Designing a nanobody against CheD

The target is the probable chemoreceptor glutamine deamidase CheD from Desulfovibrionaceae.

Target sequence: MKTIGPHMAKVFLQTGDCFIGVQPTLVTTVLGSCLAVTIHSPKMGIGAICHAFLPDSSTSRHQGPEPQICRFVDTALQNMLETMDKIGVPRRELCIKMFGGGQGVAVNNMEPSGSYNIGRRNIEMAKKLLKFARLDIQAQDVGGSQGRKLLFNTQTGEVWVKKLNKAQLAAVGDGRSRGSKF

Starting nanobody, numbered sequentially rather than by an antibody scheme: QVQLVESGGGLAQAGGSLRLSCAASGRSLGDAMIAWFRQPPGKEREFVAAGRANGKRMYYADSVKGRFTISRDNAKNTVYLQMNSLKPEDTAVYYCAAFRQIKLSKYGINFYWGQGTQVTVSS

Predicted starting complex, target first:
Amino acid sequence: MKTIGPHMAKVFLQTGDCFIGVQPTLVTTVLGSCLAVTIHSPKMGIGAICHAFLPDSSTSRHQGPEPQICRFVDTALQNMLETMDKIGVPRRELCIKMFGGGQGVAVNNMEPSGSYNIGRRNIEMAKKLLKFARLDIQAQDVGGSQGRKLLFNTQTGEVWVKKLNKAQLAAVGDGRSRGSKF
Amino acid sequence: QVQLVESGGGLAQAGGSLRLSCAASGRSLGDAMIAWFRQPPGKEREFVAAGRANGKRMYYADSVKGRFTISRDNAKNTVYLQMNSLKPEDTAVYYCAAFRQIKLSKYGINFYWGQGTQVTVSS
């Protein structure tokens, strides 16, 4: 993490990770069927983001010696909210957005309906948990059949989204962003 | 590895002023978020003020806006809370906290708390 000069710190968020930025950070991540949820405190200028792969931790076996709480929508969201509680940010002051949950182009041509739609299940789990916690979603760009590249500014809460086709998703590295601001 | 020590508390009259200090040792505060919290008698700890150690953006609870000012002396690695126009309801134990990002992935933010300093405001 860089701490000098005019440049904001930059992080690439891996699948199954969370990030909580107390210092201003630009977080980049790429989503297919995975779901990103952003949580931002406008008052304190801090933000968190997850890149969750699967919806429900209760349906999976243990994954080894390290906790993998950010692989699942339910535990990733809980972790980020509890961290905001510990920092002292009232939950009603949080601005929450969500992105992703799409269908990969390679798999969607032949996708079975229903229970195999990981993207839709990720979206539904997040909406269920946020509703239960009485937290509104301020903005979202979810579903569909395209991938997404996100840029999230933890200080301002702004999220930029660029839709990616199958070729762009496969080629993702340090691509340029021409997305919509959310 | 960061130790925070608050000082400057004590007894003040309503309408008076106090300046709290939060001295850091161990590591430099750098660009951590520095915050003040307080715990009034019989109540939960509540947010008072926050600012980045190297930034200009400051945040205040509504109850203290215009009366309290957070500031920093980089040479002394110390953060201050200037409390003016004190009221009896400002009576509390005041805590300094630093929130430093270590190298985040799955484990969150390191929290560093001071031991607290008592402020009592009499009418």

All structures and binding effects here are computed rather than measured, so they may be mistaken.

What do the nanobody replacements R57N, S105M and K106E do? The original residues only graze the target: R57 at P42 and Q155, S105 at D17 and C18, and K106 at D17, E66, P67 and I69. The combination is predicted to be deleterious, so the starting design remains the parent sequence. No reliable binding pose emerges, which leaves the cause unclear.

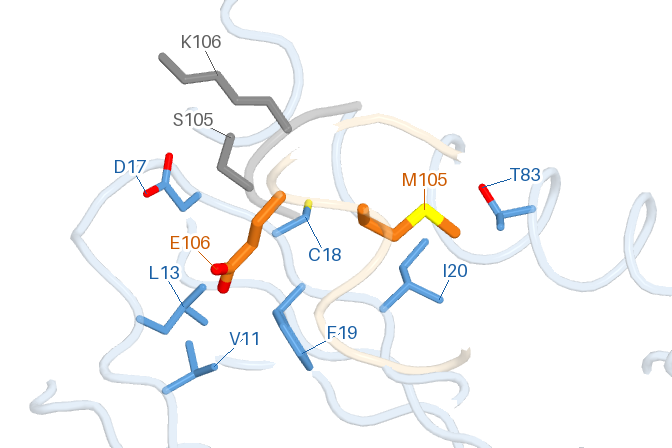
S105M and K106E are overlaid on the earlier pose near target D17, C18 and F19, with old side chains gray, new ones orange and target residues blue. Here and below, any dashes link polar atoms that lie close in one sampled model; the description keeps to bonds found in a majority of the models.

How do S105G, K106G and F111W fare? Binder S105 and K106 make only light contact, while F111 rests against target K86 and I87. This trial is predicted to be deleterious and is dropped. The variant cannot be placed with confidence; two glycines might loosen the CDR3 loop, or tryptophan might fit poorly.

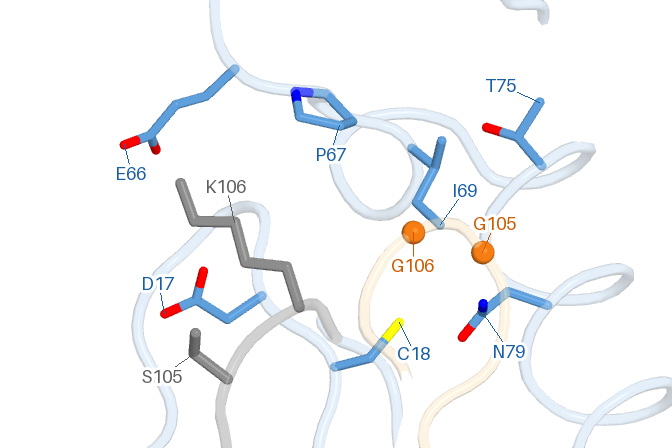
K106G and S105G are overlaid on the earlier pose near target D17, C18, E66 and I69.

What follows from Q101S and Y107S? In CDR3, Q101 lies against target F19, and Y107 brushes target E66. The pair is predicted to be beneficial and enters the parent sequence. S101 contacts target F19 and G21 and hydrogen bonds to the backbone of V22 and Q23, while S107 grazes target I69. Binder I102 gains packing and a backbone hydrogen bond with target I20, and binder F37 meets target I87. The small serine at 101 may let CDR3 settle alongside the target's strand.

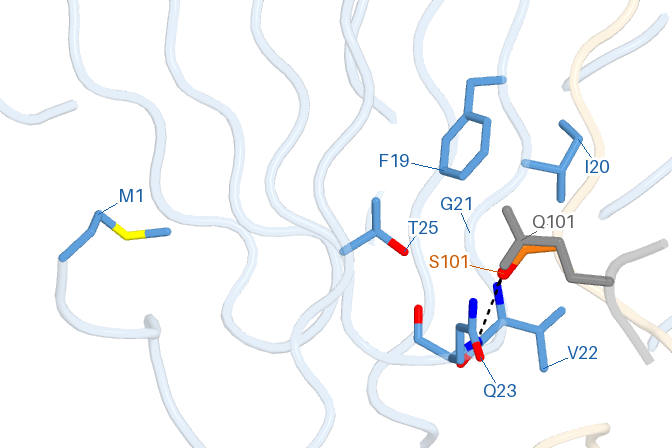
Q101S is shown with target F19, I20, G21, V22 and Q23.

What about Y59F with K103A? Binder Y59 leans on target K43 and M44 and hydrogen bonds to the backbone from K43 to G45, while K103 bonds to the backbone of target F12 and contacts D17. The replacements are predicted to be deleterious and are not kept. F59 lies against target Q23 and P24 instead, and A103 only skims target C18 and F19. Removing two hydrogen bond donors probably lets the nanobody slip, though neither is tested alone.

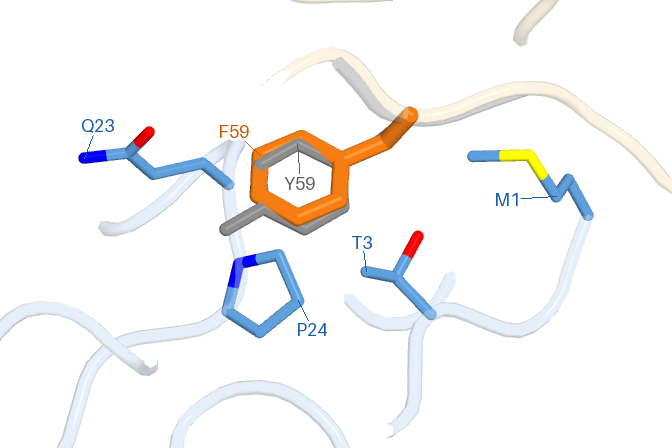
Y59F is shown near target Q23 and P24, with the old binder overlaid on the new pose.

How does the design respond to F99Y, S101V and S107K? Binder F99 covers target V22 and I87, S101 bonds to the target backbone at V22 and Q23, and S107 lightly meets target I69. Predicted to be deleterious, the set is discarded. There is no dependable pose to inspect, but valine lacks serine's hydroxyl, which may contribute.

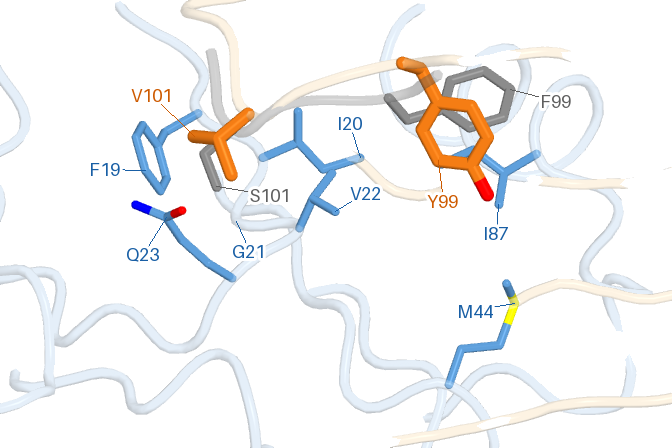
S101V and F99Y are shown with target F19, V22, Q23 and I87.

What does L104W do by itself? L104, in CDR3, holds target C18 through a hydrogen bond between their backbones. The replacement is predicted to be beneficial and is carried forward. W104 keeps that bond, nestles against target C18, F19, I20, C70 and M80, and hydrogen bonds to N79. Binder S105 also gains a backbone bond to target C70. A broad aromatic ring likely fills this mostly nonpolar space between strand and helices better than leucine.

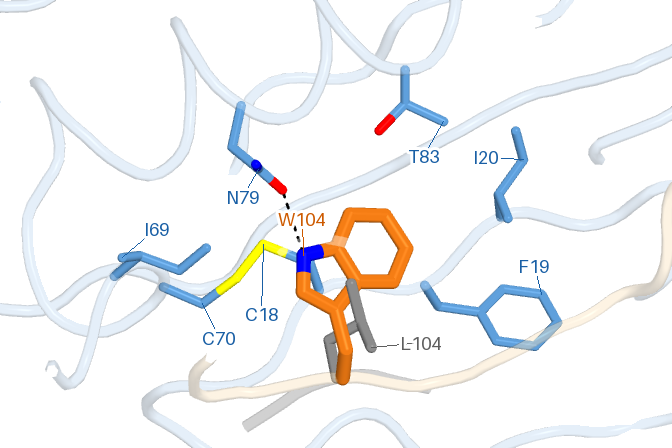
L104W is shown with target C18, F19, I20, C70 and N79.

What happens with F99W and S101V? Binder F99 sits on target I87, while S101 touches target F19 and bonds to the backbone of V22 and Q23. This pair is predicted to be strongly deleterious, and the parent sequence stands. The pose shifts: W99 meets target V22, V101 has no lasting contact, and binder R52 loses its bonds to target V22 and M44. Extra bulk and the missing hydroxyl could both be responsible.

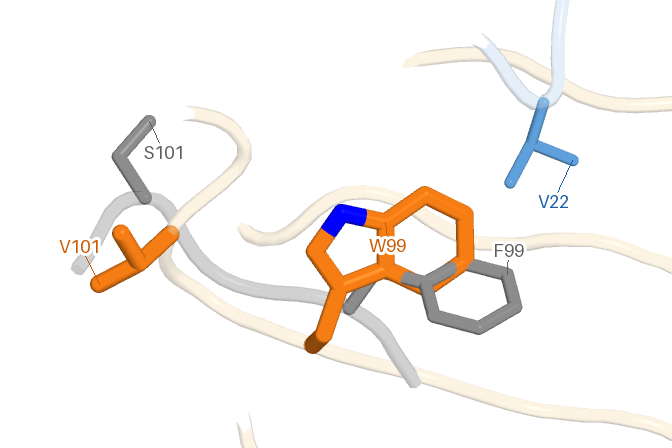
S101V and F99W are shown with target V22, with the old binder overlaid on the new pose.

And S101A alone? The binder's serine lies on target F19 and bonds to the backbone of V22 and Q23. Removing its hydroxyl is predicted to be strongly deleterious, so serine stays. A101 still touches target F19 but makes neither hydrogen bond, which suggests that these bonds are what makes serine valuable here.

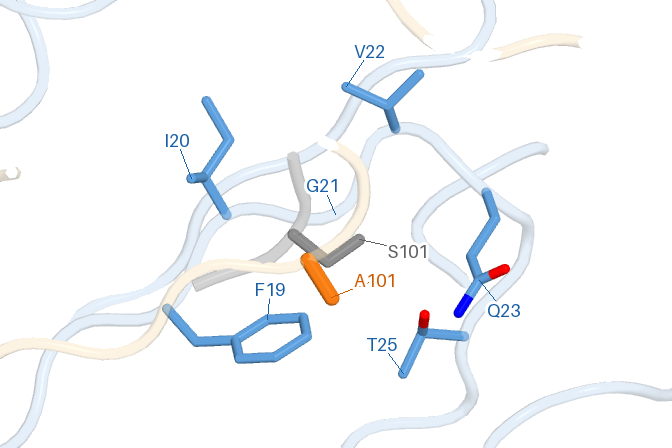
S101A is shown with target F19, G21, V22 and Q23.

What is the effect of K106P and S107D? Binder K106 lies along target E66 and Q68, and S107 skims target E66, P67 and I69. The trial is predicted to be strongly deleterious and is set aside. P106 scarcely reaches target E66, D107 makes no stable contact, and binder W104 and S105 lose their bonds to target N79 and C70, respectively. Proline may distort the loop, and aspartate may be repelled by target E66.

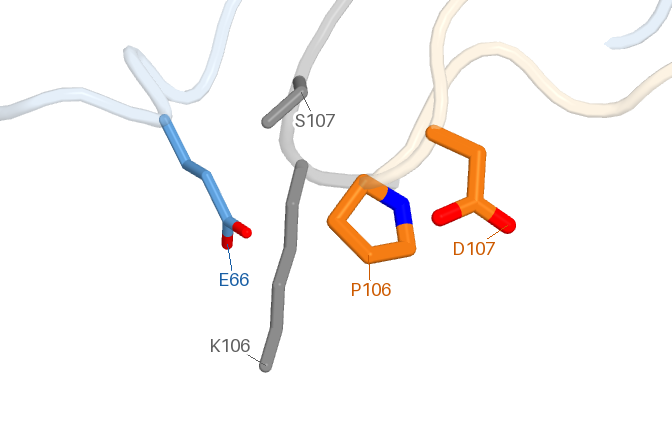
K106P and S107D are shown with target E66, with the old binder overlaid on the new pose.

Where do R52K, I102G and I109P lead? In CDR2, R52 bonds to the backbone of target V22, M44 and G45; in CDR3, I102 pairs with the backbone of target I20, and I109 contacts target T83. Together the replacements are predicted to be beneficial, and all join the parent sequence. Those contacts survive, and K52 adds packing against target M44 and I46. Binder F99 also gains contact with target I20 and T83. Lysine may fit its site more snugly, but its contribution is not isolated.

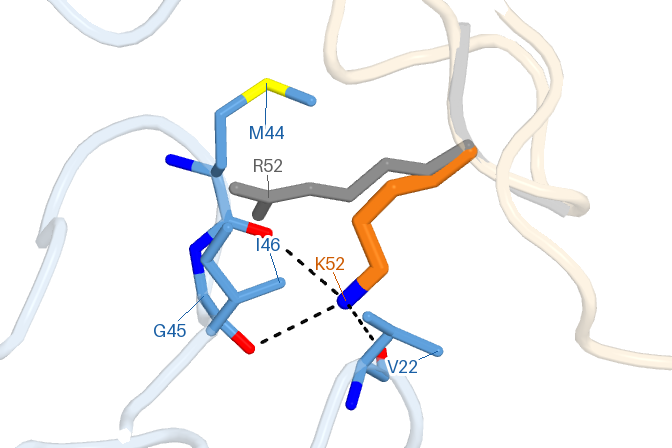
R52K is shown with target V22, M44, G45 and I46, with the old binder overlaid on the new pose.

How do R57S and F99L compare with that parent sequence? Binder R57 bonds to the backbone of target P42 and K43 and lies against K43 and M44, while F99 touches target I20, V22, T83 and I87. The pair is predicted to be beneficial and is retained. Of these contacts, S57 keeps K43 and M44, and L99 keeps V22 and I87. Binder F111 now reaches target I87, so the smaller side chains may allow closer seating.

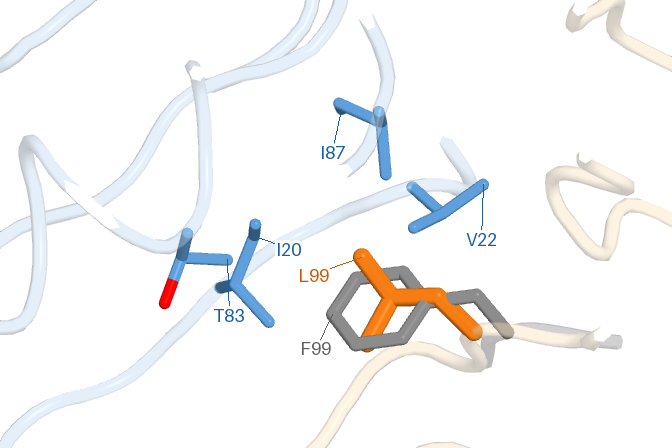
F99L is shown with target I20, V22, T83 and I87.

What comes of M33V and K103I? M33, in CDR1, contacts target M44, I46 and I87, while binder K103 touches target F19 and bonds to the backbone of F12. These replacements are predicted to be beneficial together and pass into the parent sequence. V33 meets target V22, M44 and I87, and I103 lies across target V11, D17 and F19. Both are nonpolar and favor extended backbones, which plausibly suits these largely hydrophobic surfaces.

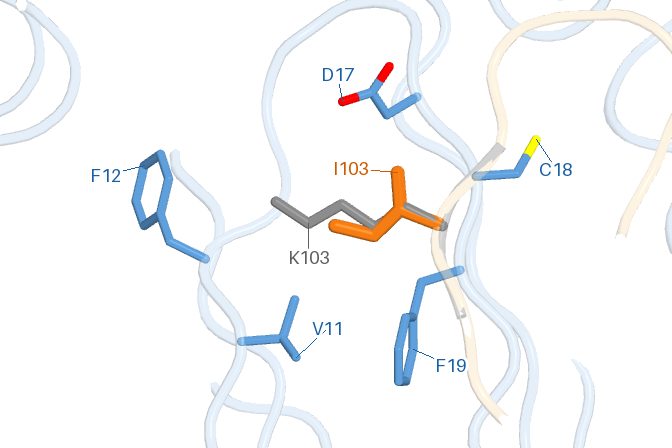
K103I is shown with target V11, F12, D17 and F19.

What do G30D, G55R and R100D bring? Neither binder glycine steadily contacts the target, and R100 only brushes target I20 and V22. The set is predicted to be neutral and is not adopted. D30 and R55 remain out of contact, and D100 grazes the same residues. These positions probably lie too far toward the margins for charge to matter much.

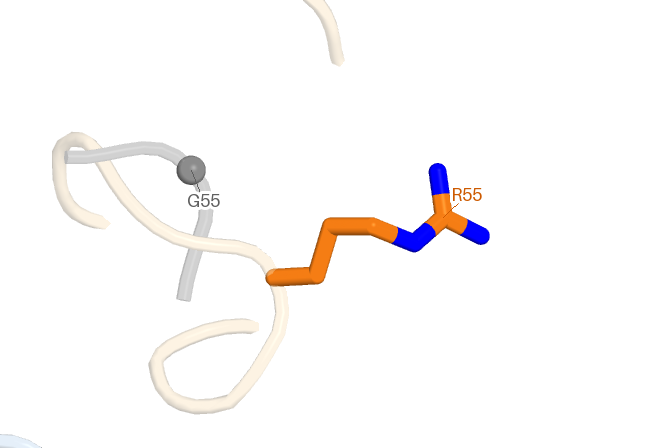
G55R is shown with the old binder overlaid on the new pose and no target residue close enough to draw.

What if the replacements are A50V and S105L? Binder A50 touches target I87, and S105 makes backbone hydrogen bonds with target I69 and C70. The effect is predicted to be deleterious, leaving the parent sequence unchanged. V50 only grazes target M44 and I87, L105 loses steady contact, and binder V33, K52 and S101 each lose some packing. Either larger side chain may push the surfaces apart.

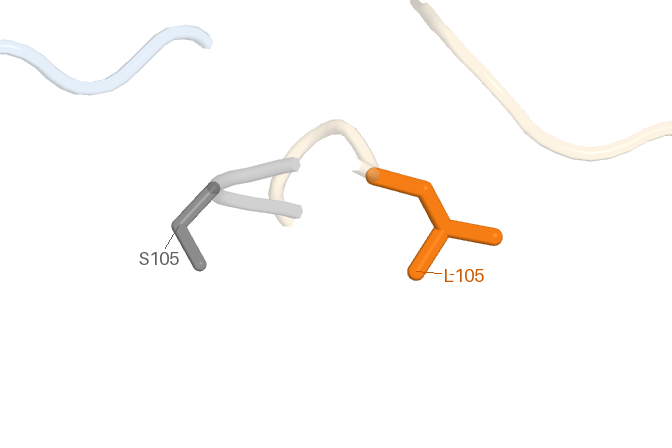
S105L is shown with the old binder overlaid on the new pose and no target residue within drawing distance.

How about D31S and R100N? Binder D31 rests on target Q23, while R100 lightly touches target I20 and V22. This trial is predicted to be neutral, and neither replacement is kept. S31 skims target V22 and Q23, and N100 keeps arginine's faint contacts, suggesting that neither side chain contributes much.

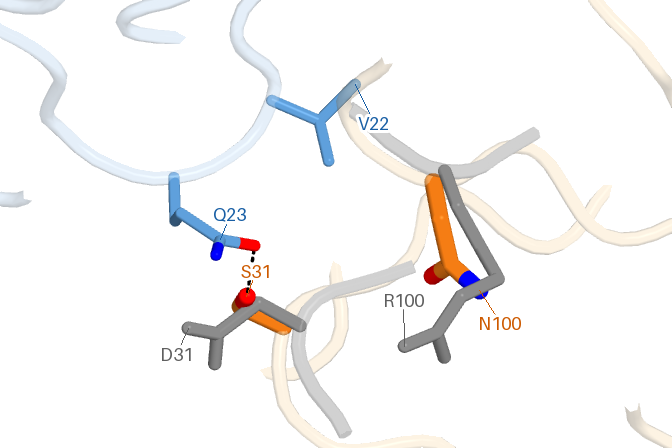
D31S and R100N are shown with target V22 and Q23.

What results from A32D, A50I and G102R? Binder A32 grazes target V22, A50 contacts target I87, and G102 pairs with the backbone of target I20. The three are predicted to be deleterious as a group and are dropped. Each position keeps its contact, but binder V33 loses target M44 and binder F47 loses target I87. Crowding at position 50 would fit both this trial and the one containing A50V, though neither isolates it.

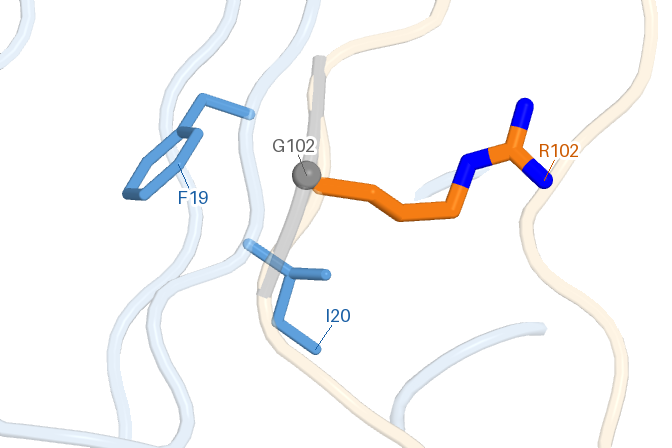
G102R is shown with target F19 and I20.

How do K56G, W104F and K106G play out? Binder K56 has no steady contact, W104 occupies the site around target C18, C70 and M80 and bonds to N79, and K106 lies on target E66 and Q68. The combination is predicted to be neutral, so the parent sequence stays. F104 contacts target C18, F19, I20, I69 and C70, while G106 only skims target E66 through I69. An aromatic ring at 104 seems sufficient without the bond to target N79.

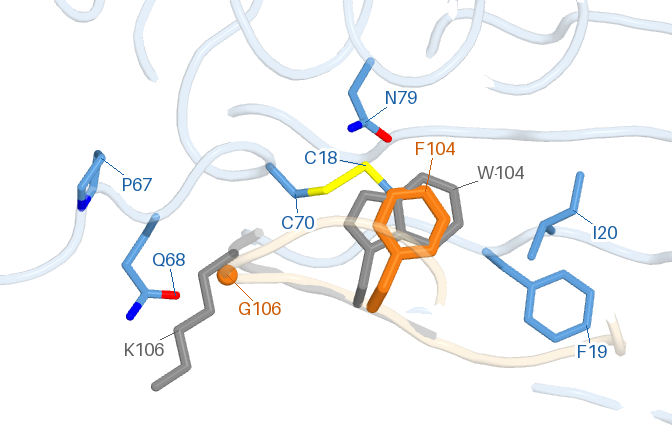
W104F and K106G are shown with target C18, F19, I20, Q68, C70 and N79.

What happens when W104F accompanies S57N? Binder W104 has the contacts just described, and S57 bonds to the backbone of target K43 and touches M44. The pair is predicted to be neutral and is not carried forward. N57 preserves the bond and lies against target K43 and M44, while F104 again occupies tryptophan's site. Each probably supplies enough of the old residue's chemistry.

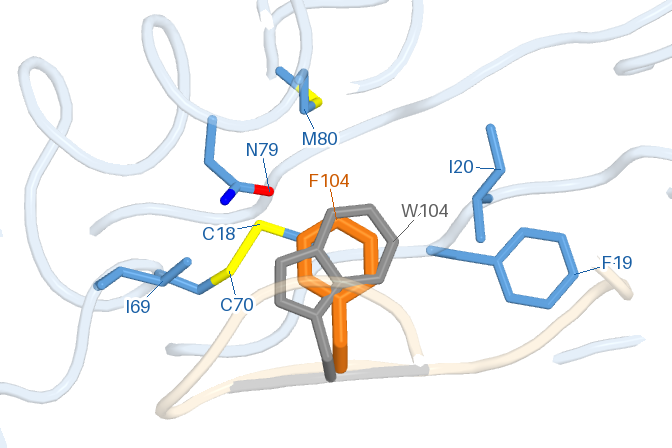
W104F is shown with target C18, F19, I20, I69, C70, N79 and M80.

Which design comes out best? It is the parent sequence carrying M33V, R52K, R57S, F99L, Q101S, I102G, K103I, L104W, Y107S and I109P. It is predicted to be far better than the starting nanobody, and its interface is modelled with confidence.

Final sequence: QVQLVESGGGLAQAGGSLRLSCAASGRSLGDAVIAWFRQPPGKEREFVAAGKANGKSMYYADSVKGRFTISRDNAKNTVYLQMNSLKPEDTAVYYCAALRSGIWSKSGPNFYWGQGTQVTVSS

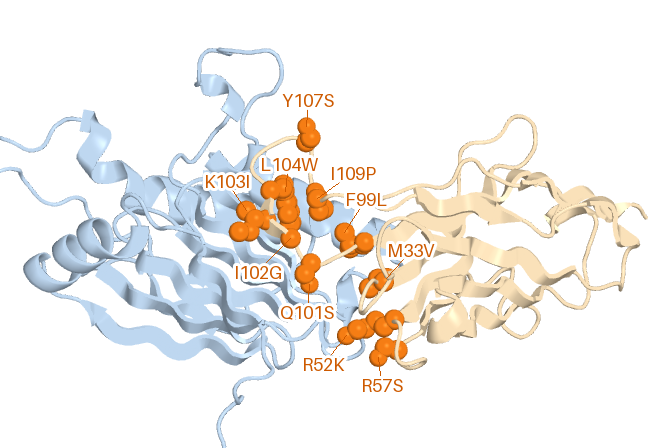
The final complex is shown with the target pale blue, the binder pale orange and the side chains that differ from the start as orange spheres.

What does this target want from a binder? The predictions favor a CDR3 whose backbone pairs with the target's, through binder 102 at target I20, 104 at C18, and 105 at I69 and C70. The clearest side chain preferences are serine at binder 101, bonding to the backbone of target V22 and Q23, and an aromatic ring at binder 104, either tryptophan or phenylalanine.

With less certainty, because the replacements came in groups, they favor moderate nonpolar side chains at binder 33 and 99 over target V22 and I87, and isoleucine at binder 103 over target V11 and F19. In CDR2, lysine at 52 and serine or asparagine at 57 supply hydrogen bonds to the target's backbone around K43 and M44, while binder Y59 spans those residues and the stretch from target G88 to P90 and bonds to E93.

Above all, the predictions argue against removing the hydroxyl at binder 101. More tentatively, they disfavor enlarging binder 50, 99 or 105, or combining proline at 106 with aspartate at 107. Binder positions 30, 31, 55, 56 and 100 appear tolerant of the replacements tried.